How can an antibody grip a surface where hydrophobic side chains lie among carboxylates? Covering the first is usually rewarded, but the second give up their water at a cost that needs repaying with polar partners. That was the problem posed by our target, a thioesterase domain-containing protein, at a site made of helix, loop and strand.

The target sequence was: MTVMTAAAIEEFLDEVFPQRQGTIEGVDEMRATMSLAIEDEHLRPGSCVSGPTLMGLADVCLYVAILAQVGPEPMAVTTDLNCHFLRRARGDRDLIANARIVKLGRRLAVGEVQLFSAGEEAPVALVTATYALPDGD

The starting binder, an antibody Fv, was: VH: QVQLVQSGAEVKKPGASVKVSCKASGYTFRYYLMHWVRQAPGQGLEWMGRILPELNIKKYAPRLQDRVTMTRDTSTSTVYMELSSLRSEDTAVYYCAREGLGNDREIAYWGQGTTVTVSS VL: DVVMTQSPLSLPVTLGQPASISCKSSQSLEERRGRYLLNWFQQRPGQSPRRLIYEASKRDSGVPDRFSGSGSGTDFTLKISRVEAEDVGVYYCMQVGKNQDTFGQGTRLEIK

Predicted starting complex, target first:
């Protein structure tokens, strides 16, 4: 099960990462879901969601999944992020991120994130990423 | 089971301070938001503030922020609420309450309440 | 500061009949499009409060389906489709904000 609620994670992130974007829709064992209402700042020419927006939401979403498993950890950092852009991301609907932790070790967490335009079944992007976790007791 | 057990009733004079404790069990104390809420006799509920015990992250109701201090002791899984410069209007039942799980729809857990009476 | 105003403050209801409680905020409670951080609580006589509804319309675990929440912007409603004797108590709305939470004044529901 998880050790933090979505509300507690949001309270923590408001303190340590207030400029983050997206809303936590839910957390579960080794998983998190986030959404982002798309505004003009998220778009690229052609009214598609930009690559940086896609990668940014994916990064936060995996971090949320990790926090839900390990508790508040402000010093966790992304060490690797790879993104495959699969389809045009629609600018006229919410962006959805689904993160899954594939491996949660003492020092490293590895996960994947699928990104979707709301209401569409095929992902617009696939992300893999690694977080370094600080040494603990 | 989640349990929140509060300290006993207190009688105080105006101008004094009171410190109410809330001992938590049945969950990972440091990782969940704890709220304090009070209810004066015959009156409604008033939110006083909340604390995330890990990293001591706190927010206070603006009306009370000059007089309220929330602390915790992680070794005893206990949250404290201290209210200073007491007035008769601070006579109330004080509750601690732990957040419910947002996406699991569990019921929020409340302590039994602590009666604080401020009188001459 | 967000002010939450409930009406009515007293609500006598006949058993088996519907009840409706209004909660109005001084500011929009929209956290993001379509999401409103508004809770409803029930406090039975002599008991601690119990959460019924969160995010304006989502029922908490173990809450009977005769309770429903609705609303948007600044106007929210708690409805009880058929009042039962066990529903006697005081009902509070609460807004959840980044810097503070705020309760309404409460609505006392009584069986007449």
């Amino acid at each position: 099960m998880t050790v933090m609620t979505a509300a507690a994670i949001e309270e923590f992130l408001d303190e340590v990462f207030p400029q983050r974007q997206g809303t936590i829709e839910g957390v579960d064992e080794m998983r998190a879901t986030m959404s982002l209402a798309i505004e003009d700042e998220h778009l690229r020419p052609g009214s598609c969601v930009s690559g940086p927006t896609l990668m940014g939401l994916a990064d936060v979403c995996l971090y949320v999944a990790i926090l839900a498993q390990v508790g508040p950890e402000p010093m966790a950092v992304t060490t690797d992020l790879n993104c495959h852009f699969l389809r045009r991301a629609r600018g006229d609907r919410d962006l959805i991120a689904n993160a899954r932790i594939v491996k949660l070790g003492r020092r490293l967490a590895v996960g994947e994130v699928q990104l979707f335009s709301a209401g569409e079944e095929a992902p617009v992007a696939l992300v893999t990423a690694t977080y370094a976790l600080p040494d603990g007791d | 089971q989640v349990q929140l057990v509060q300290s006993g009733a207190e009688v105080k004079k105006p101008g004094a301070s009171v410190k109410v404790s809330c001992k938590a069990s049945g969950y990972t104390f440091r990782y969940y938001l704890m709220h304090w809420v009070r209810q004066a006799p015959g009156q409604g509920l008033e939110w006083m503030g909340r604390i995330l015990p890990e990293l001591n992250i706190k927010k206070y109701a603006p009306r009370l922020q000059d007089r309220v201090t929330m602390t915790r002791d992680t070794s005893t899984s206990t949250v404290y609420m201290e209210l200073s410069s007491l007035r008769s209007e601070d006579t109330a039942v004080y509750y601690c309450a732990r957040e419910g799980l947002g996406n699991d729809r569990e019921i929020a857990y409340w302590g039994q309440g602590t009666t604080v009476t401020v009188s001459s | 500061d967000v002010v939450m105003t409930q009406s009515p403050l007293s609500l006598p209801v006949t058993l088996g009949q519907p009840a409706s409680i209004s909660c109005k905020s001084s500011q929009s409670l929209e956290e993001r499009r379509g999401r409103y951080l508004l809770n409803w609580f029930q406090q039975r006589p002599g008991q601690s409060p119990r959460r019924l509804i969160y995010e304006a319309s989502k029922r908490d675990s173990g809450v009977p389906d005769r309770f429903s929440g609705s609303g948007s912007g600044t106007d929210f409603t708690l409805k009880i489709s058929r009042v039962e004797a066990e529903d006697v108590g005081v009902y509070y709305c609460m807004q959840v904000g980044k810097n503070q939470d705020t309760f309404g004044q409460g609505t006392r529901l009584e069986i007449k």

All the structures and changes in binding here came from computation, and none from measurement. Residues are numbered sequentially along each chain. Each mutant was built on, and compared with, the best design up to that point, which we'll call the working design.

## Mutant 1: heavy-chain T28N and E54Y

We begin with a pair of heavy-chain substitutions, T28N in CDR-H1 and E54Y in CDR-H2. Thr28 had no lasting contact with the target, while Glu54 rested against target Pro72.

Judged against the starting design, this mutant's predicted hold on the target was firmer, and both substitutions were carried forward. Asn28 still made no regular contact, but Tyr54 lay against target Phe12, Pro72 and Pro74, taking over the Phe12 and Pro74 contacts from heavy-chain Leu55. An aromatic ring plausibly suited this nonpolar patch better than a carboxylate, although the gain belongs to the pair, since neither was tried alone.

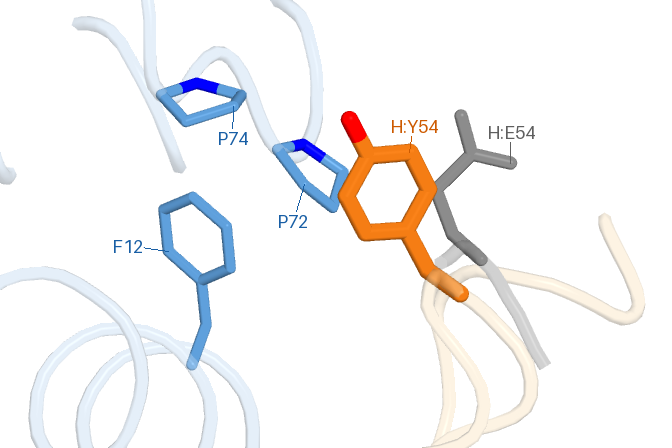
Heavy-chain E54Y, with the old side chain in gray, the new one in orange, and target Phe12, Pro72 and Pro74 in blue. Dashes in these pictures mark polar contacts in a single prediction; the discussion ignores those that don't recur across predictions.

## Mutant 2: heavy-chain I57L

Further along CDR-H2, heavy-chain Ile57 touched target Phe12 and Glu15. I57L kept the side chain's size and moved its branch outward by one carbon.

Here's what I57L did to this binder: it sharply lowered the predicted affinity, and it was set aside. The mutant could not be placed reliably on the target, so there were no new contacts to inspect. Perhaps the exact shape of isoleucine mattered.

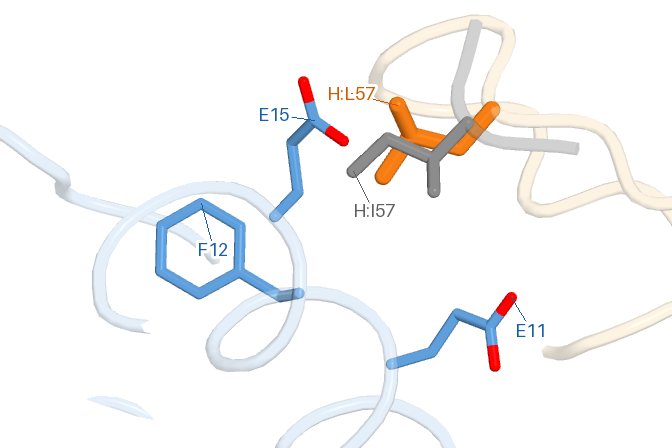
Heavy-chain I57L beside target Glu11, Phe12 and Glu15.

## Mutant 3: heavy-chain L33V

In CDR-H1, heavy-chain Leu33 sat against Ala7, Ala8 and Glu11 of a target helix. L33V shortened it.

In the prediction, L33V rendered the binder far less sticky toward the target, so leucine stayed. No trustworthy bound structure emerged. One guess is that valine could not reach the small alanine side chains on that helix.

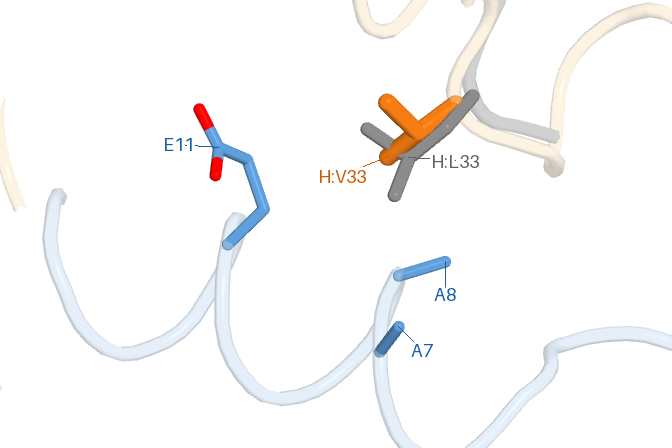
Heavy-chain L33V with target Ala7, Ala8 and Glu11.

## Mutant 4: heavy-chain I57H

Back at heavy-chain Ile57, I57H offered a polar ring where hydrocarbon had met target Phe12 and Glu15.

Relative to the working design, I57H greatly weakened the computed association and was dropped. His57 hydrogen-bonded to target Glu11 and Glu15 and leaned on Glu11, but no longer touched Phe12. Nearby, heavy-chain Leu52 picked up target Glu11, and heavy-chain Leu55 picked up target Phe12 and Glu15. Why didn't these contacts help? Hydrogen bonds to exposed carboxylates compete with water, and they probably could not make up for a fit that even leucine had failed to supply.

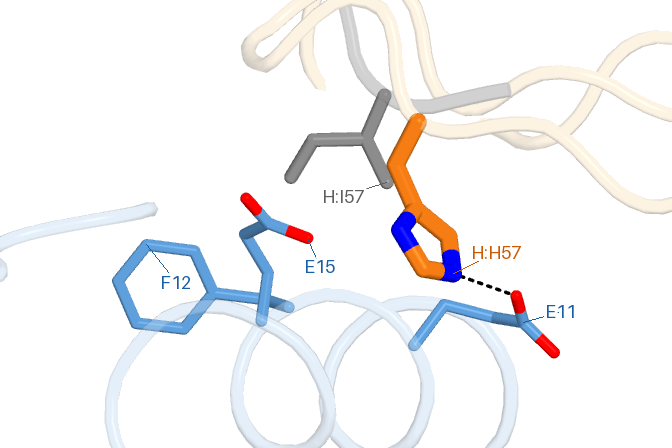
Heavy-chain I57H near target Glu11, Phe12 and Glu15.

## Mutant 5: heavy-chain L52M

Heavy-chain Leu52, also in CDR-H2, pressed against target Phe12. L52M exchanged it for a longer, unbranched hydrophobic residue.

Between L52M and the working design, the predicted binding advantage went to the working design, by a wide margin. The mutant's position on the target was too uncertain to show why. Methionine's flexibility may have made it costlier to hold in place.

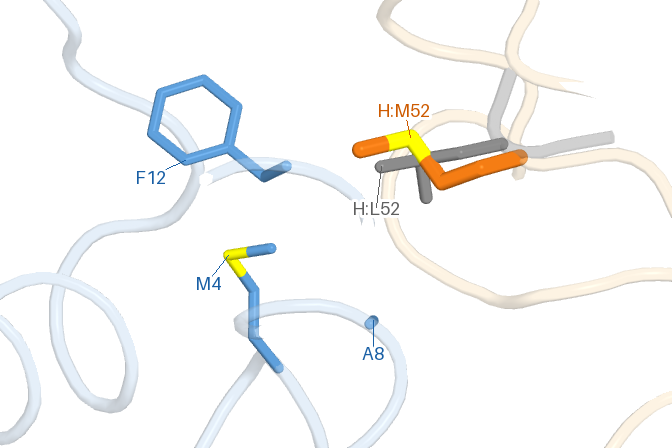
Heavy-chain L52M with target Met4, Ala8 and Phe12.

## Mutant 6: heavy-chain L101D

Now to CDR-H3, where heavy-chain Leu101 only grazed target Thr5. L101D put a short, negatively charged side chain there.

Against the working design, the L101D mutant's modelled hold was firmer, and it became the new working design. Asp101 merely brushed target Met1 and Thr5, but heavy-chain Arg105 gained a hydrogen bond to the backbone of target Ile24. The benefit may have been indirect, with a polar residue in place of an underused leucine letting the loop settle differently.

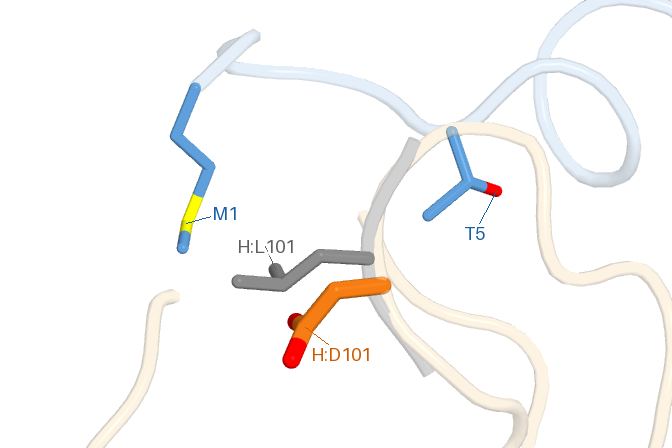
Heavy-chain L101D alongside target Met1 and Thr5.

## Mutant 7: light-chain E31F

Over in CDR-L1, light-chain Glu31 made only glancing contact with Thr23 and Ile24 on a target strand. E31F replaced its carboxylate with an aromatic ring.

What did E31F do to this binder? It raised the predicted affinity, and it was kept. Phe31 settled against target Thr23, and light-chain Arg35 gained a hydrogen bond to the backbone of target Glu25. The ring likely offered better packing, and removing a negative charge near that acidic target residue may also have helped.

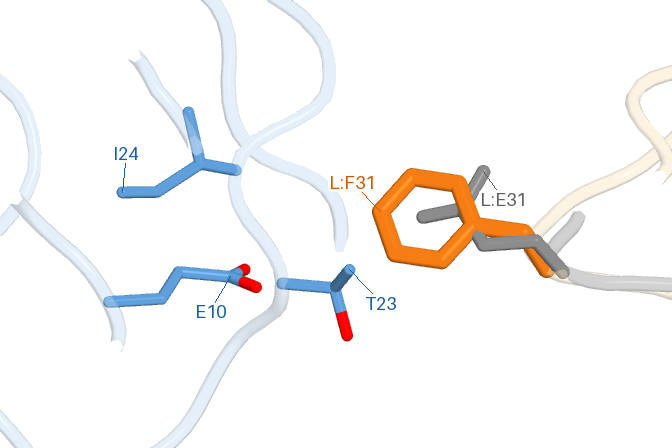
Light-chain E31F with target Glu10, Thr23 and Ile24.

## Mutant 8: heavy-chain E99A

Heavy-chain Glu99, in CDR-H3, lay against target Thr5 and hydrogen-bonded to it. E99A cut the side chain back to a methyl group.

As modelled, E99A left the binder less sticky toward the target, so glutamate remained. Ala99 made no persistent contact, which suggests that the lost hydrogen bond, the lost packing, or both had been contributing.

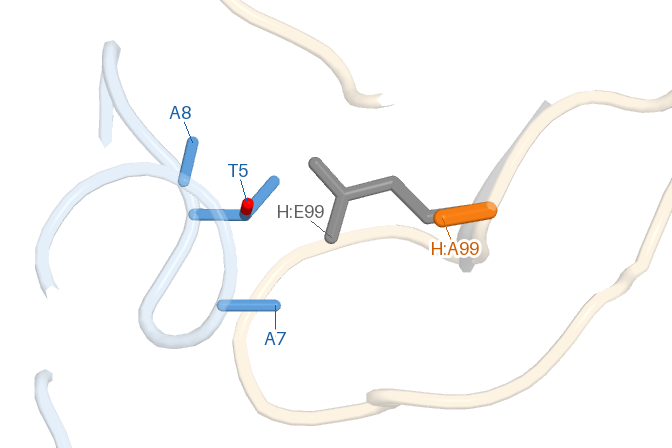
Heavy-chain E99A near target Thr5, Ala7 and Ala8.

## Mutant 9: heavy-chain E106G

Another CDR-H3 glutamate, heavy-chain Glu106, had no consistent partner on the target. E106G removed its side chain altogether.

Relative to the working design, E106G strengthened the predicted association and was carried forward. Gly106 had no regular partner either, and heavy-chain Arg105 lost its packing against target Ala7, so the contacts did not explain the gain. Glycine may have allowed a more favorable loop conformation.

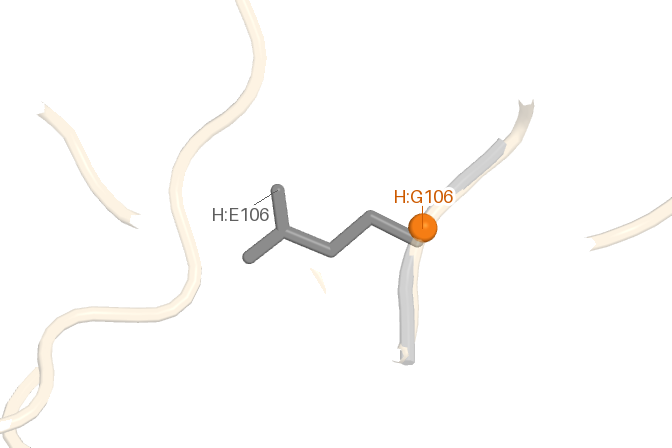
Heavy-chain E106G, with no target residue close enough to be drawn.

## Mutant 10: light-chain R32Q

Light-chain Arg32, in CDR-L1, touched target Thr23 and Glu25, formed salt bridges with Glu25 and Asp94, and hydrogen-bonded to Ser35. R32Q made it shorter and neutral.

For predicted binding, R32Q versus the working design was roughly a tie, and arginine was retained. Gln32 kept only the packing against target Glu25. Perhaps arginine's polar interactions had earned little more than the cost of desolvating and ordering it.

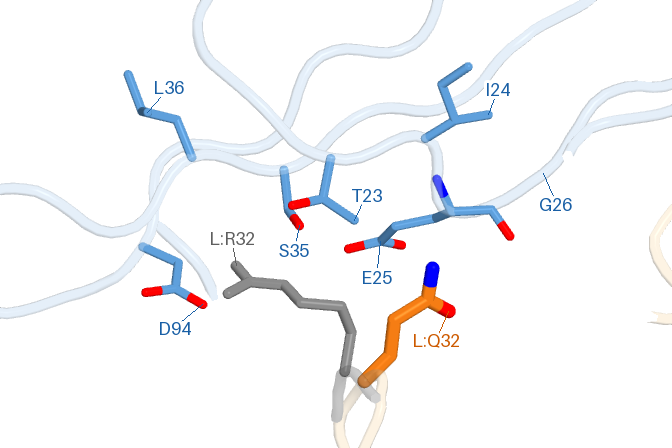
Light-chain R32Q among target residues including Thr23, Glu25, Ser35 and Asp94.

## Mutant 11: heavy-chain L33I and Y54R

This mutant combined two heavy-chain substitutions. L33I rearranged the side chain touching target Ala7, Ala8 and Glu11, while Y54R replaced the ring covering target Phe12, Pro72 and Pro74.

Judged against the working design, its computed hold was looser, and neither substitution was kept. Ile33 touched the same helix residues, whereas Arg54 retained only target Pro72, leaving Phe12 and Pro74 to heavy-chain Leu55. Light-chain Arg35 gained a salt bridge with target Glu25, and light-chain Arg32 lost contact with target Thr23. Losing the aromatic packing is a tempting explanation, but isoleucine branches near the backbone, as the unfavorable valine did, so either substitution could have been responsible.

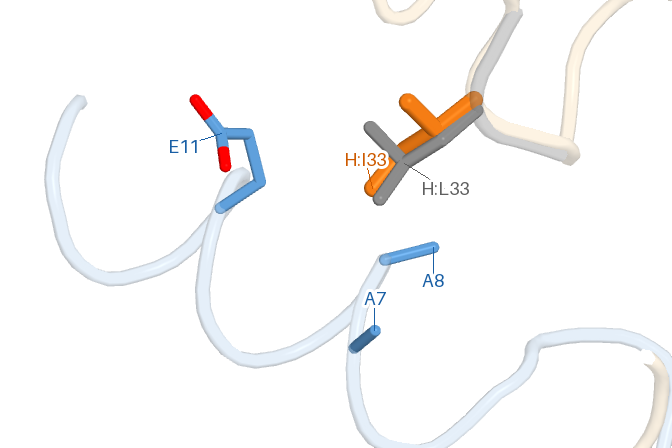
Heavy-chain L33I with target Ala7, Ala8 and Glu11.

## Mutant 12: heavy-chain G102L

Heavy-chain Gly102, in CDR-H3, shared a backbone-to-backbone hydrogen bond with target Ala6. G102L added a hydrophobic side chain.

Here's what G102L did: it kept the predicted affinity about the same, and the working design stood. Leu102 preserved the backbone bond and reached target Thr2 and Val27. That extra packing apparently brought little net benefit.

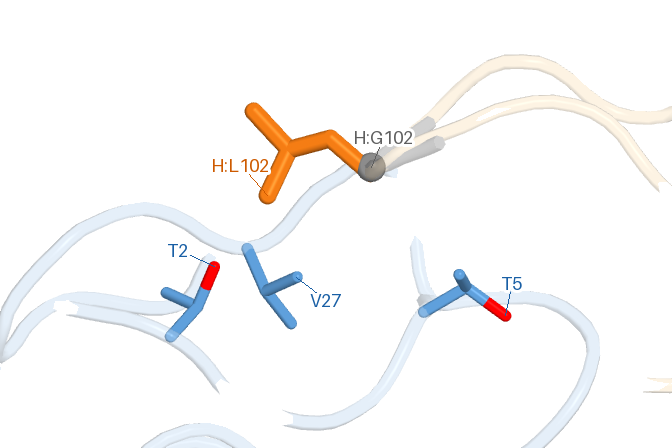
Heavy-chain G102L beside target Thr2, Thr5 and Val27.

## Mutant 13: heavy-chain G102T

G102T placed a small, polar, branched side chain on the same heavy-chain glycine, whose contact had been the backbone bond to target Ala6.

In the model, G102T made the binder neither appreciably more nor less sticky, and it was not adopted. Thr102 kept that bond and touched target Val27. This suggested that the backbone interaction did not depend on glycine's special flexibility.

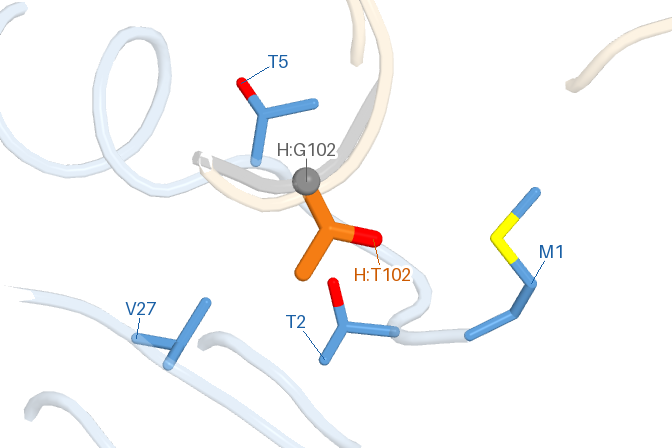
Heavy-chain G102T with target Met1, Thr2, Thr5 and Val27.

## Mutant 14: heavy-chain G102R

With G102R, the heavy-chain residue bonded to the backbone of target Ala6 received a long, positively charged side chain.

Relative to the working design, G102R did not noticeably alter the predicted association, so glycine stayed. Arg102 maintained the backbone bond, lay against target Val27 and Asp28, and formed a salt bridge with Asp28. Light-chain Arg35 also gained a salt bridge with target Glu25. The simplest reading was that the backbone bond, common to all the variants here, counted for more than any side chain.

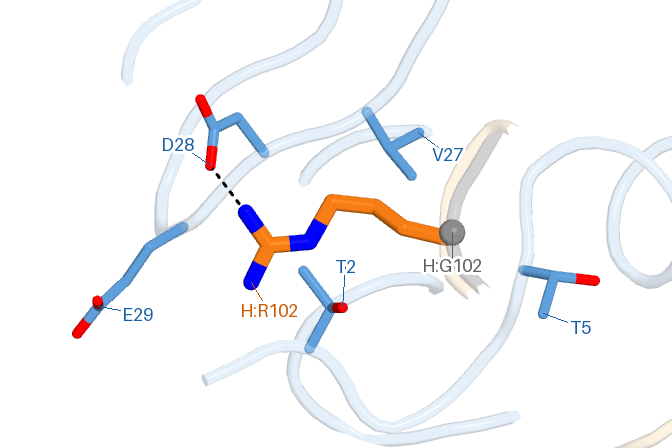
Heavy-chain G102R near target Thr2, Thr5, Val27, Asp28 and Glu29.

## The overall design and the target's preferences

The best design of the series carried heavy-chain T28N, E54Y, L101D and E106G, together with light-chain E31F. It was predicted to bind far better than the starting design, and its interface was modelled with confidence.

Its sequence was: VH: QVQLVQSGAEVKKPGASVKVSCKASGYNFRYYLMHWVRQAPGQGLEWMGRILPYLNIKKYAPRLQDRVTMTRDTSTSTVYMELSSLRSEDTAVYYCAREGDGNDRGIAYWGQGTTVTVSS VL: DVVMTQSPLSLPVTLGQPASISCKSSQSLEFRRGRYLLNWFQQRPGQSPRRLIYEASKRDSGVPDRFSGSGSGTDFTLKISRVEAEDVGVYYCMQVGKNQDTFGQGTRLEIK

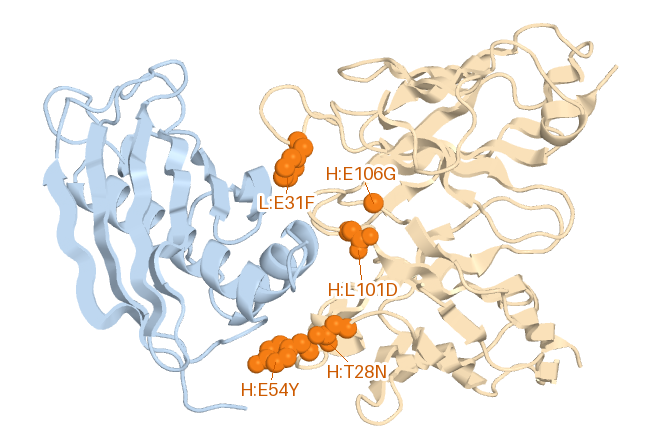
The whole final complex, with the target in pale blue, the binder in pale orange, and side chains that differ from the start as orange spheres.

So what did this target want? The predictions favored closely fitted aliphatic side chains against its helix: heavy-chain Leu33 on target Ala7, Ala8 and Glu11, and heavy-chain Leu52 and Ile57 around target Phe12. They favored an aromatic ring at light-chain position 31, against target Thr23. They probably favored another at heavy-chain position 54, over target Phe12, Pro72 and Pro74, though that evidence came only from paired substitutions. In CDR-H3, they favored a hydrogen-bonding glutamate at heavy-chain position 99, aspartate over leucine at 101, and glycine over glutamate at 106.

Around these, heavy-chain Tyr31 covered target Val3, Met4, Gly71 and Pro72, while heavy-chain Arg50, Lys59 and Arg105 and light-chain Lys98 met the target's acidic Glu10, Glu11 and Asp14. None of those binder residues was varied, so their worth remained untested.

The predictions argued against trimming heavy-chain Glu99 or reshaping the aliphatic core, even conservatively, and against trading heavy-chain Ile57 for a hydrogen-bonding histidine. They were largely indifferent to the salt bridges from light-chain position 32 and heavy-chain position 102. Above all, they favored preserving the fit against the helix and its phenylalanine.